Interviewer: The target is a bacterial ABM domain-containing protein: MVVKVMIKRKIKEGKAREVFALLNKFRSDAMNQRGYISGETLINHDDPMEILVVSMWQGMENWLKWKENPERLANETLLEKWLEGPTTYVSYVYSTYYAQFAKKK

The starting binder is a nanobody: QVQLVESGGGLVQAGGSLRLSCAASGSISSANVMGWYRQAPGKQRELVATITTSGITNYADSVKGRFTISRDNAKNTVYLQMNSLKPEDTAVYYCRHMDYSGSIPIAYWGQGTQVTVSS

Folding the sequences together gives this model.
């Protein structure tokens, strides 16, 4: 079941270059992980310090393996000094899976 | 919930050494990063060192080569060996356990241990 993951970060003023450099590394590393489909980086139209990464994975287990990958977590920790507050990760499935997904819950 | 118990701070002369310990207890997931942060009077809290469950480490430039972070996963305990201490290392040192298993990472902090380095 394909998952779409929304990763939200708020950047400290003046730190965009540093943050985007690490986000580019995350994308590059994620592209080599099993089950990676795609990724895009979006900027909130009304708050240019709020960044949304939308990534797609073949399954939730593929995303969790990458999310919890120690090298990724080490870099995520380094990123914190350039952020306002914590990164959030929210996973969605397409509504066409609703009957299957809701039954498992 | 994660509870942290720090120990090992104190007063030491410049050039000396200290070893900090931080034991984590409670509901500990495998997706965590533990570390040490410090705050000197009038300054912002800063990262000192972090370590993943697989042993991947990061250090602040100001402590690299002098401080060593390690962990014992069986005891859920992280250690900071601080060598060649300088007066500028004087700060309250805080242990942090960051849990990445949920939608929002949750930070748990220790109460802090004072490190004072006299010249």
């Amino acid at each position: 079941m394909v998952v779409k993951v929304m990763i939200k970060r708020k950047i400290k003023e003046g730190k965009a270059r540093e943050v985007f450099a690490l986000l580019n590394k995350f994308r590059s590393d994620a592209m080599n992980q099993r089950g990676y489909i795609s990724g895009e980086t979006l900027i909130n139209h009304d708050d240019p310090m709020e960044i949304l990464v939308v990534s797609m994975w073949q399954g939730m287990e593929n995303w969790l393996k990458w999310k919890e990958n120690p090298e990724r977590l080490a870099n995520e920790t380094l990123l914190e000094k350039w952020l306002e507050g914590p990164t959030t990760y929210v996973s969605y499935v397409y509504s066409t899976y609703y009957a299957q997904f809701a039954k498992k819950k | 919930q994660v509870q942290l118990v720090e120990s090992g701070g104190g007063l030491v002369q410049a050039g000396g050494s200290l070893r900090l310990s931080c034991a984590a207890s409670g509901s500990i997931s495998s997706a965590n990063v533990m570390g040490w942060y410090r705050q000197a009077p009038g300054k912002q809290r800063e990262l000192v060192a972090t370590i993943t469950t697989s042993g991947i480490t990061n250090y602040a430039d100001s402590v690299k080569g002098r401080f060593t972070i390690s962990r014992d996963n069986a005891k859920n305990t992280v250690y900071l060996q601080m060598n060649s201490l300088k007066p500028e290392d004087t700060a309250v040192y805080y242990c942090r356990h960051m849990d990445y298993s949920g939608s929002i990472p949750i930070a748990y902090w220790g109460q802090g241990t004072q490190v004072t380095v006299s010249s």

Where does it sit?

Designer: On a helical stretch of the target from K67 to E80, and on the loop and strand from P86 to Y89. Numbering is sequential along each chain, not by an antibody scheme. Every structure and binding effect here is computed, not measured.

Interviewer: Each mutant is compared with the parent, the best design so far. What does the nanobody swap M98N do?

Designer: Predicted affinity decreases sharply. M98, in CDR3, only grazes the target's E80, and the mutant has no reliable placement, so contacts offer little explanation.

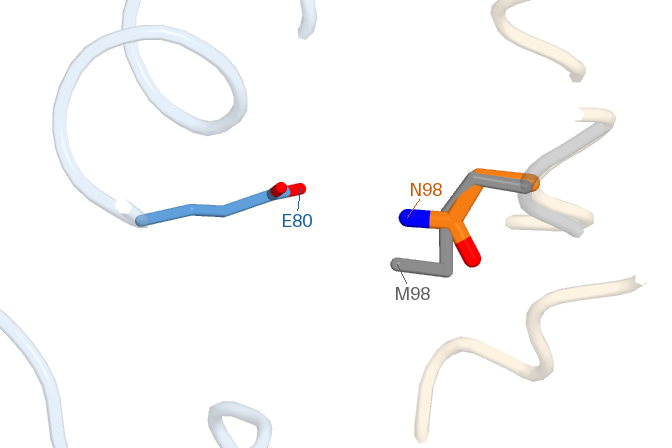
M98N overlaid on the parent's pose near E80, with the old side chain gray, the new orange and target residues blue. Only one of the repeated predictions is pictured each time, with dashes for its possible hydrogen bonds; a bond that most other predictions lack is treated as absent in the text.

Interviewer: And N58H+S101K?

Designer: It comes out far behind in the prediction. In CDR2, N58 hydrogen-bonds to the backbone of the target's A74 and touches L78, while CDR3's S101 skims K67 and E68. No dependable pose emerges, and either swap could be responsible.

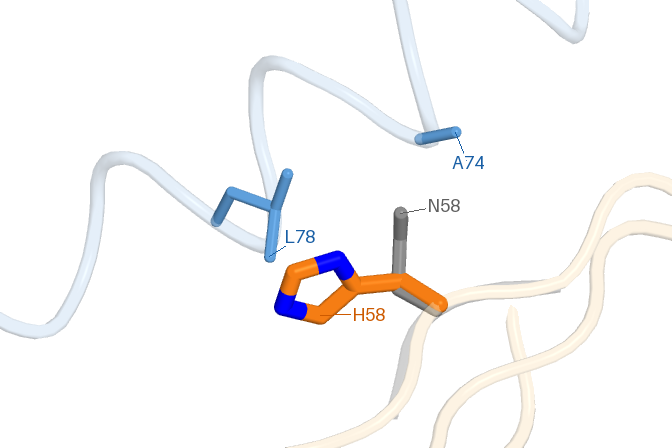
N58H overlaid on the parent's pose, with A74 and L78.

Interviewer: What about Y100G?

Designer: It underperforms heavily in silico, with no settled pose. CDR3's Y100 lies against the target's L73 and E76, hydrogen-bonds to E80, and reaches K67 through its backbone. Glycine removes the whole side chain and probably loosens the loop.

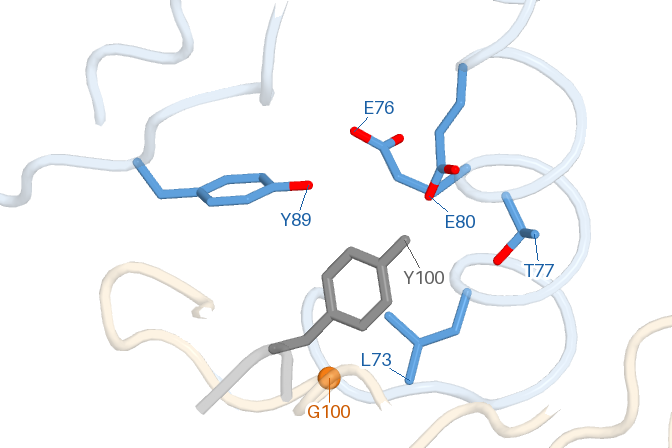
Y100G overlaid on the parent's pose, with L73, E76, T77, E80 and Y89.

Interviewer: V33I, in CDR1?

Designer: Predicted affinity decreases steeply. V33 rests on the target's L73, perhaps with no room for another carbon, though the mutant's pose is too uncertain to tell.

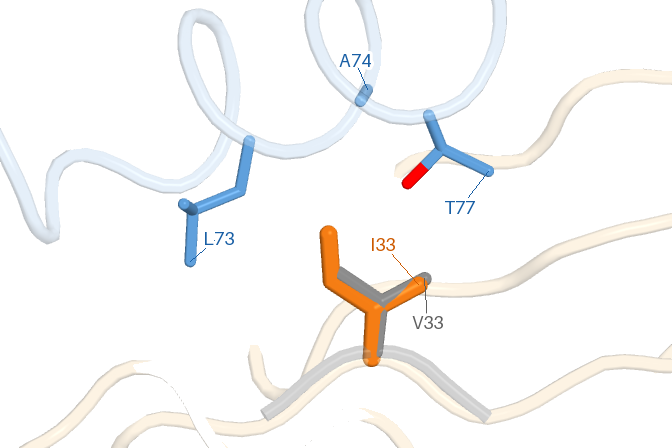
V33I overlaid on the parent's pose, with L73, A74 and T77.

Interviewer: Next door, N32I?

Designer: Far behind in the prediction, again without a trustworthy pose. N32 hardly reaches the target's L73, so its role may lie in shaping CDR1.

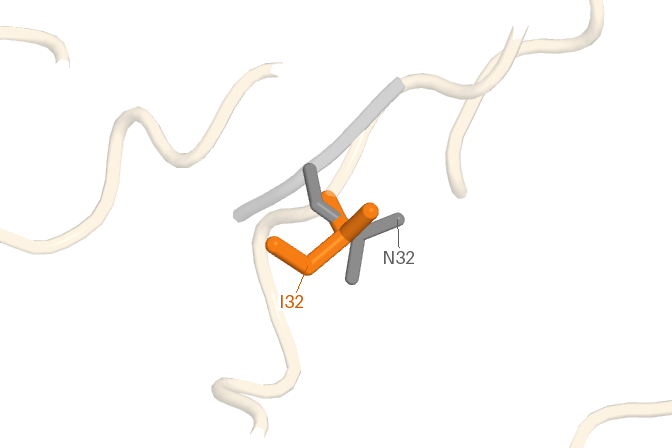
N32I overlaid on the parent's pose, with no target residue close enough to draw.

Interviewer: How does N58V+M98R fare?

Designer: It outperforms in silico and becomes the parent. V58 trades a hydrogen bond for nonpolar contact with the target's A74 and keeps L78, although the nanobody's T52 and I56 slip off A74. R98 forms a salt bridge with the acidic E80, which methionine only grazed. Both changes make chemical sense, but their contributions can't be separated.

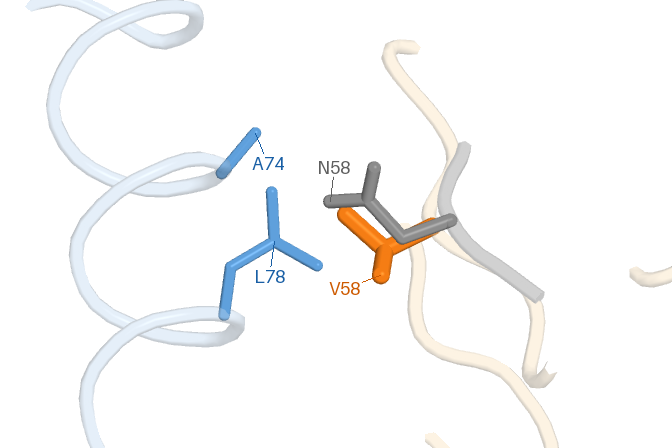
N58V with the target's A74 and L78.

Interviewer: On that parent, T50S+S103F?

Designer: Predicted affinity decreases. Without its methyl group, CDR2's position 50 nearly loses the target's T77, though the framework's L47 gains contact there. In CDR3, F103 reaches the target's V90 and keeps the backbone pairing with Y89, but loses serine's additional hydrogen bond. Either loss might matter.

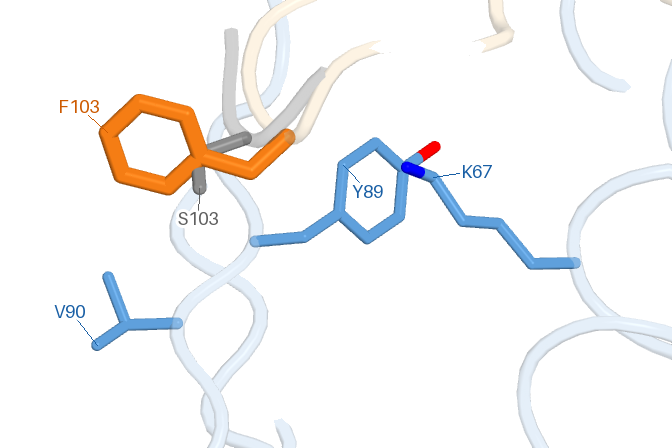
S103F with the target's K67, Y89 and V90.

Interviewer: And T50S+Y100L?

Designer: This mutant underperforms by a wide margin and has no reliable pose. Serine shortens the side chain resting on the target's T77, while leucine offers neither a flat ring for L73 nor a hydroxyl for E80. I suspect the tyrosine's loss, but it isn't isolated here.

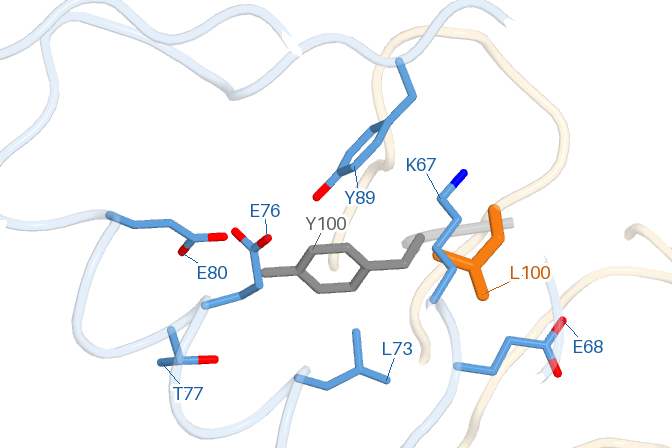
Y100L with the target's K67, E68, L73, E76, T77, E80 and Y89.

Interviewer: What happens with I56M+S103H?

Designer: It comes out behind in the prediction. M56, in CDR2, still touches the target's P70 and E71, and H103 retains the hydrogen bonds to Y89. The contacts don't account for the drop.

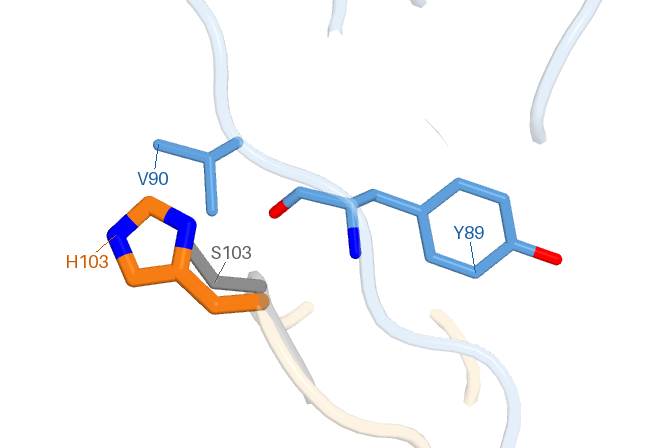
S103H with the target's Y89 and V90.

Interviewer: S54T+G102N?

Designer: Predicted affinity increases, and both swaps carry forward. CDR2's T54 sits on the target's P70 as serine did, and CDR3's N102 keeps the backbone hydrogen bond to K67. With contacts unchanged, I can only speculate that less flexible residues steady the loops.

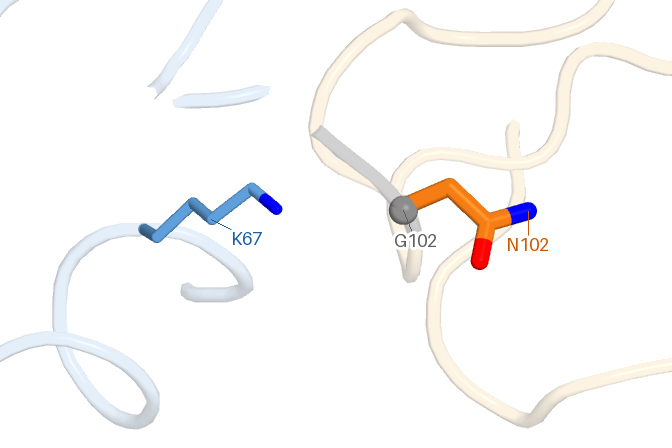
G102N with the target's K67.

Interviewer: Then R98K+Y100T?

Designer: It falls far behind in the prediction, with no convincing placement. Lysine keeps the charge that suits the target's E80, but has less reach and hydrogen-bonding capacity than arginine. Threonine removes the ring that covers L73 and E76. Both could contribute.

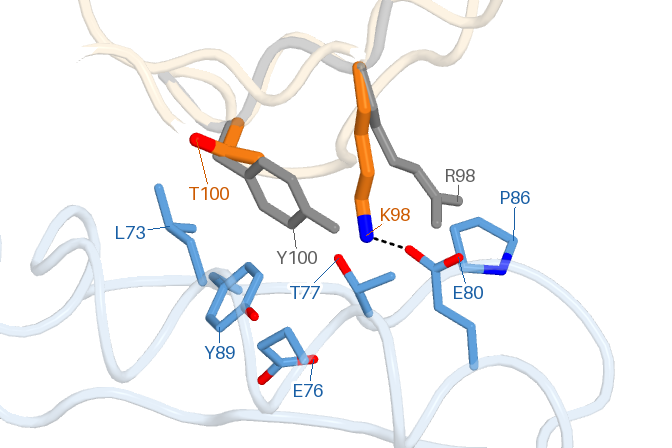
R98K+Y100T with the target's L73, E76, T77, E80, P86 and Y89.

Interviewer: What about Y100F alone?

Designer: Predicted affinity decreases sharply. Yet phenylalanine preserves the contacts with the target's K67, L73 and E76. Only the hydroxyl is gone, which suggests it matters. It hydrogen-bonds to E80 in earlier parents, but not in this one, so the contacts leave the reason open.

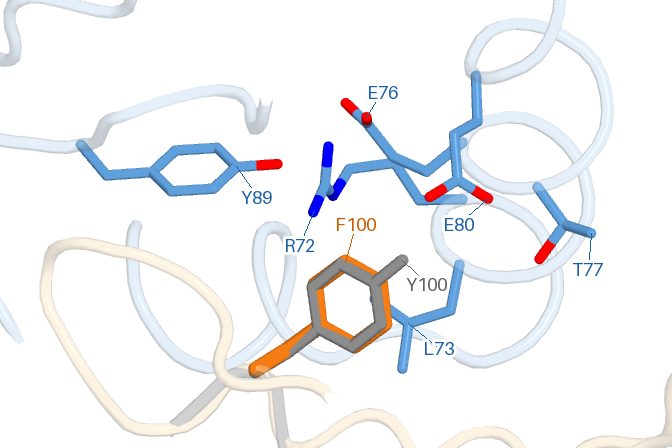
Y100F with the target's R72, L73, E76, T77, E80 and Y89.

Interviewer: And Y100N+S103F?

Designer: It underperforms severely in silico. N100 holds on to the target's K67 and L73 but loses E76, and F103 keeps only the backbone pairing with Y89. New contacts from the nanobody's L47 to T77 and R98 to E80 evidently don't compensate.

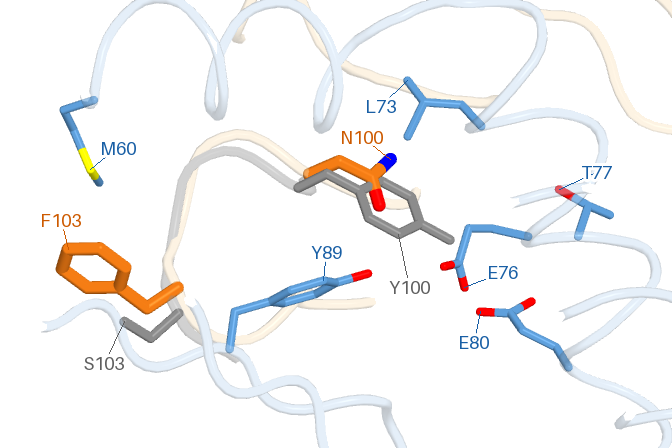
Y100N+S103F with the target's M60, L73, E76, T77, E80 and Y89.

Interviewer: V58N+R98M restores two starting residues. What follows?

Designer: The mutant comes out behind in the prediction. N58 regains its hydrogen bond to the target's A74, T52 returns to A74, and Y100 bonds to T77. However, the target's E80 loses both the R98 salt bridge and a hydrogen bond from the framework's Y37. That supports the valine and arginine as a pair.

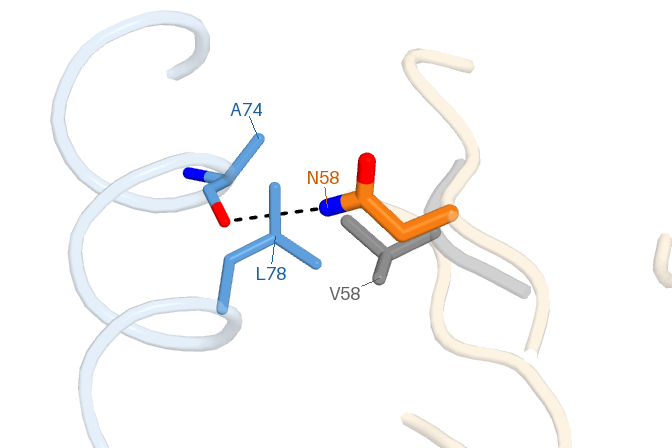
V58N with the target's A74 and L78.

Interviewer: How about T52I+S101W?

Designer: Predicted affinity decreases greatly, and no credible pose remains. CDR2's T52 rests on the target's P70, and S101 just brushes K67 and E68. Both replacements are bulkier and might crowd that end of the site.

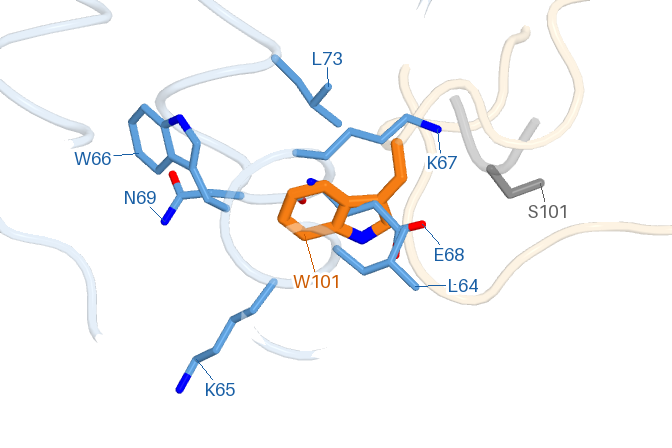
S101W overlaid on the parent's pose, with L64, K65, W66, K67, E68, N69 and L73.

Interviewer: P105S, in CDR3?

Designer: It comes out ahead in the prediction and becomes the parent. Proline leans on the target's Y89 but has no backbone NH to donate. Serine has one, plus a hydroxyl, and hydrogen-bonds to the backbone of T87, including backbone to backbone. R98 also settles against E80. Those gains plausibly outweigh the nanobody's S103 losing its additional bond to Y89 and I104 leaving T88.

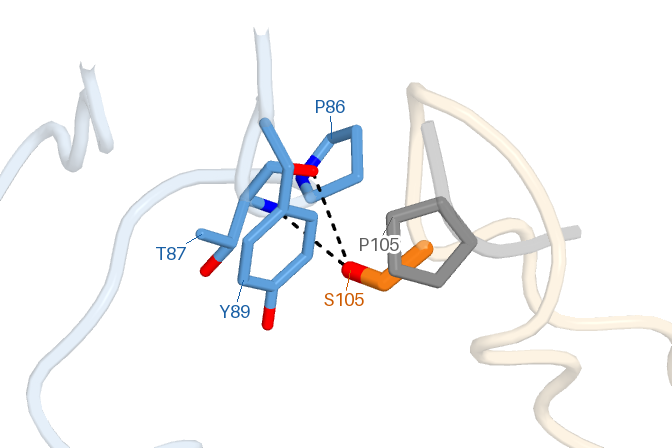
P105S with the target's P86, T87 and Y89.

Interviewer: A31Y+T54M?

Designer: It underperforms badly in silico. CDR1's A31 touches the target's E68, and T54 touches P70. Larger side chains may not fit, but without a reliable pose that stays an inference.

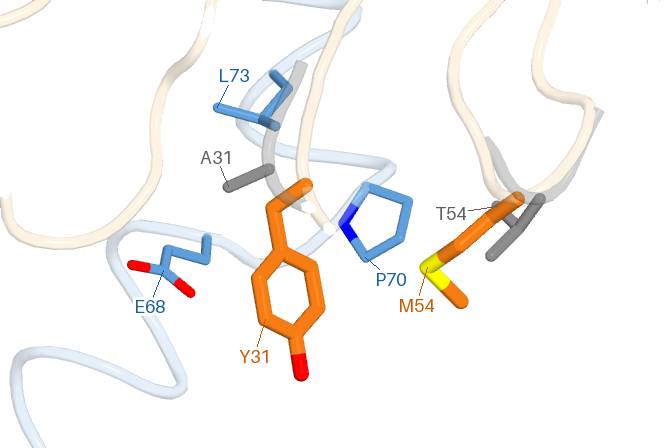
A31Y+T54M overlaid on the parent's pose, with E68, P70 and L73.

Interviewer: And R98N+N102G?

Designer: Predicted affinity decreases. Neutral N98 offers the target's E80 a hydrogen bond in place of a salt bridge, while G102 keeps its backbone bond to K67. Y37's bond to E80 and one of S105's bonds to T87 disappear, amid smaller rearrangements around T77 and T88. The lost charge is a plausible cause, though glycine may contribute.

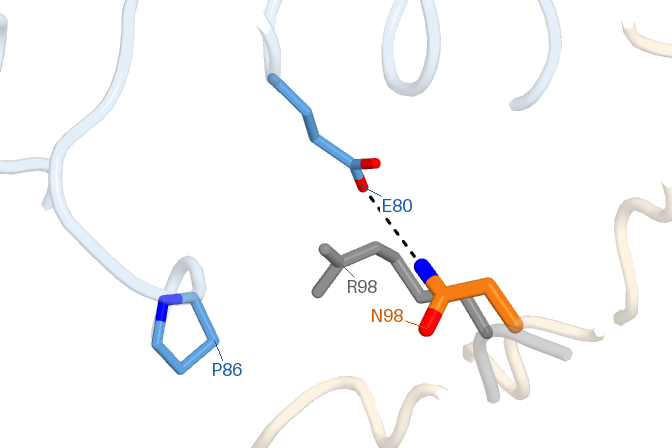
R98N with the target's E80 and P86.

Interviewer: Which design is best overall?

Designer: The one carrying S54T+N58V+M98R+G102N+P105S. It comes out far ahead of the start in the prediction, with moderate confidence in its interface.

Its sequence is: QVQLVESGGGLVQAGGSLRLSCAASGSISSANVMGWYRQAPGKQRELVATITTTGITVYADSVKGRFTISRDNAKNTVYLQMNSLKPEDTAVYYCRHRDYSNSISIAYWGQGTQVTVSS

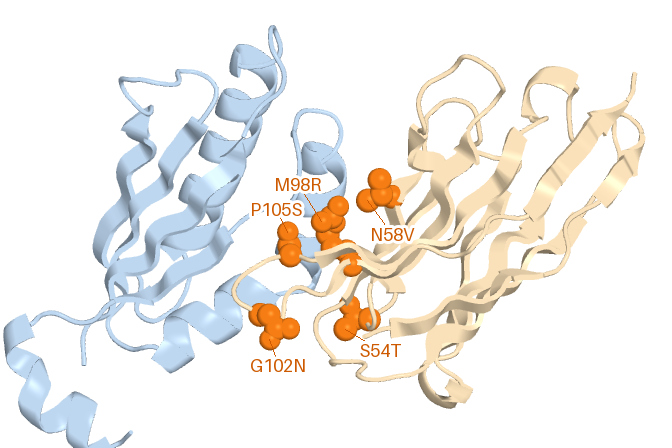
The final complex, with the target pale blue, the nanobody pale orange and side chains that differ from the start as orange spheres.

Interviewer: So what does this target want from a binder?

Designer: The predictions favor positive and polar partners around its E80, supplied by the nanobody's R96, R98 and Y37. They favor tyrosine at 100, across the target's L73 and E76, where even phenylalanine falls well short. Along the helical face from P70 to L78, they favor compact side chains with nonpolar surface: the nanobody's V33, T50, T52, T54, I56 and V58. CDR3 should offer backbone hydrogen bonds, from positions 100 and 102 to the target's K67, and from serines at 103 and 105 to Y89 and T87.

They argue against replacing Y100, removing the charge at 98, restoring proline at 105, or putting isoleucine at 32 or 33. Extra bulk at 31, 52, 101 and 103 also looks unfavorable, though those swaps appear only in pairs.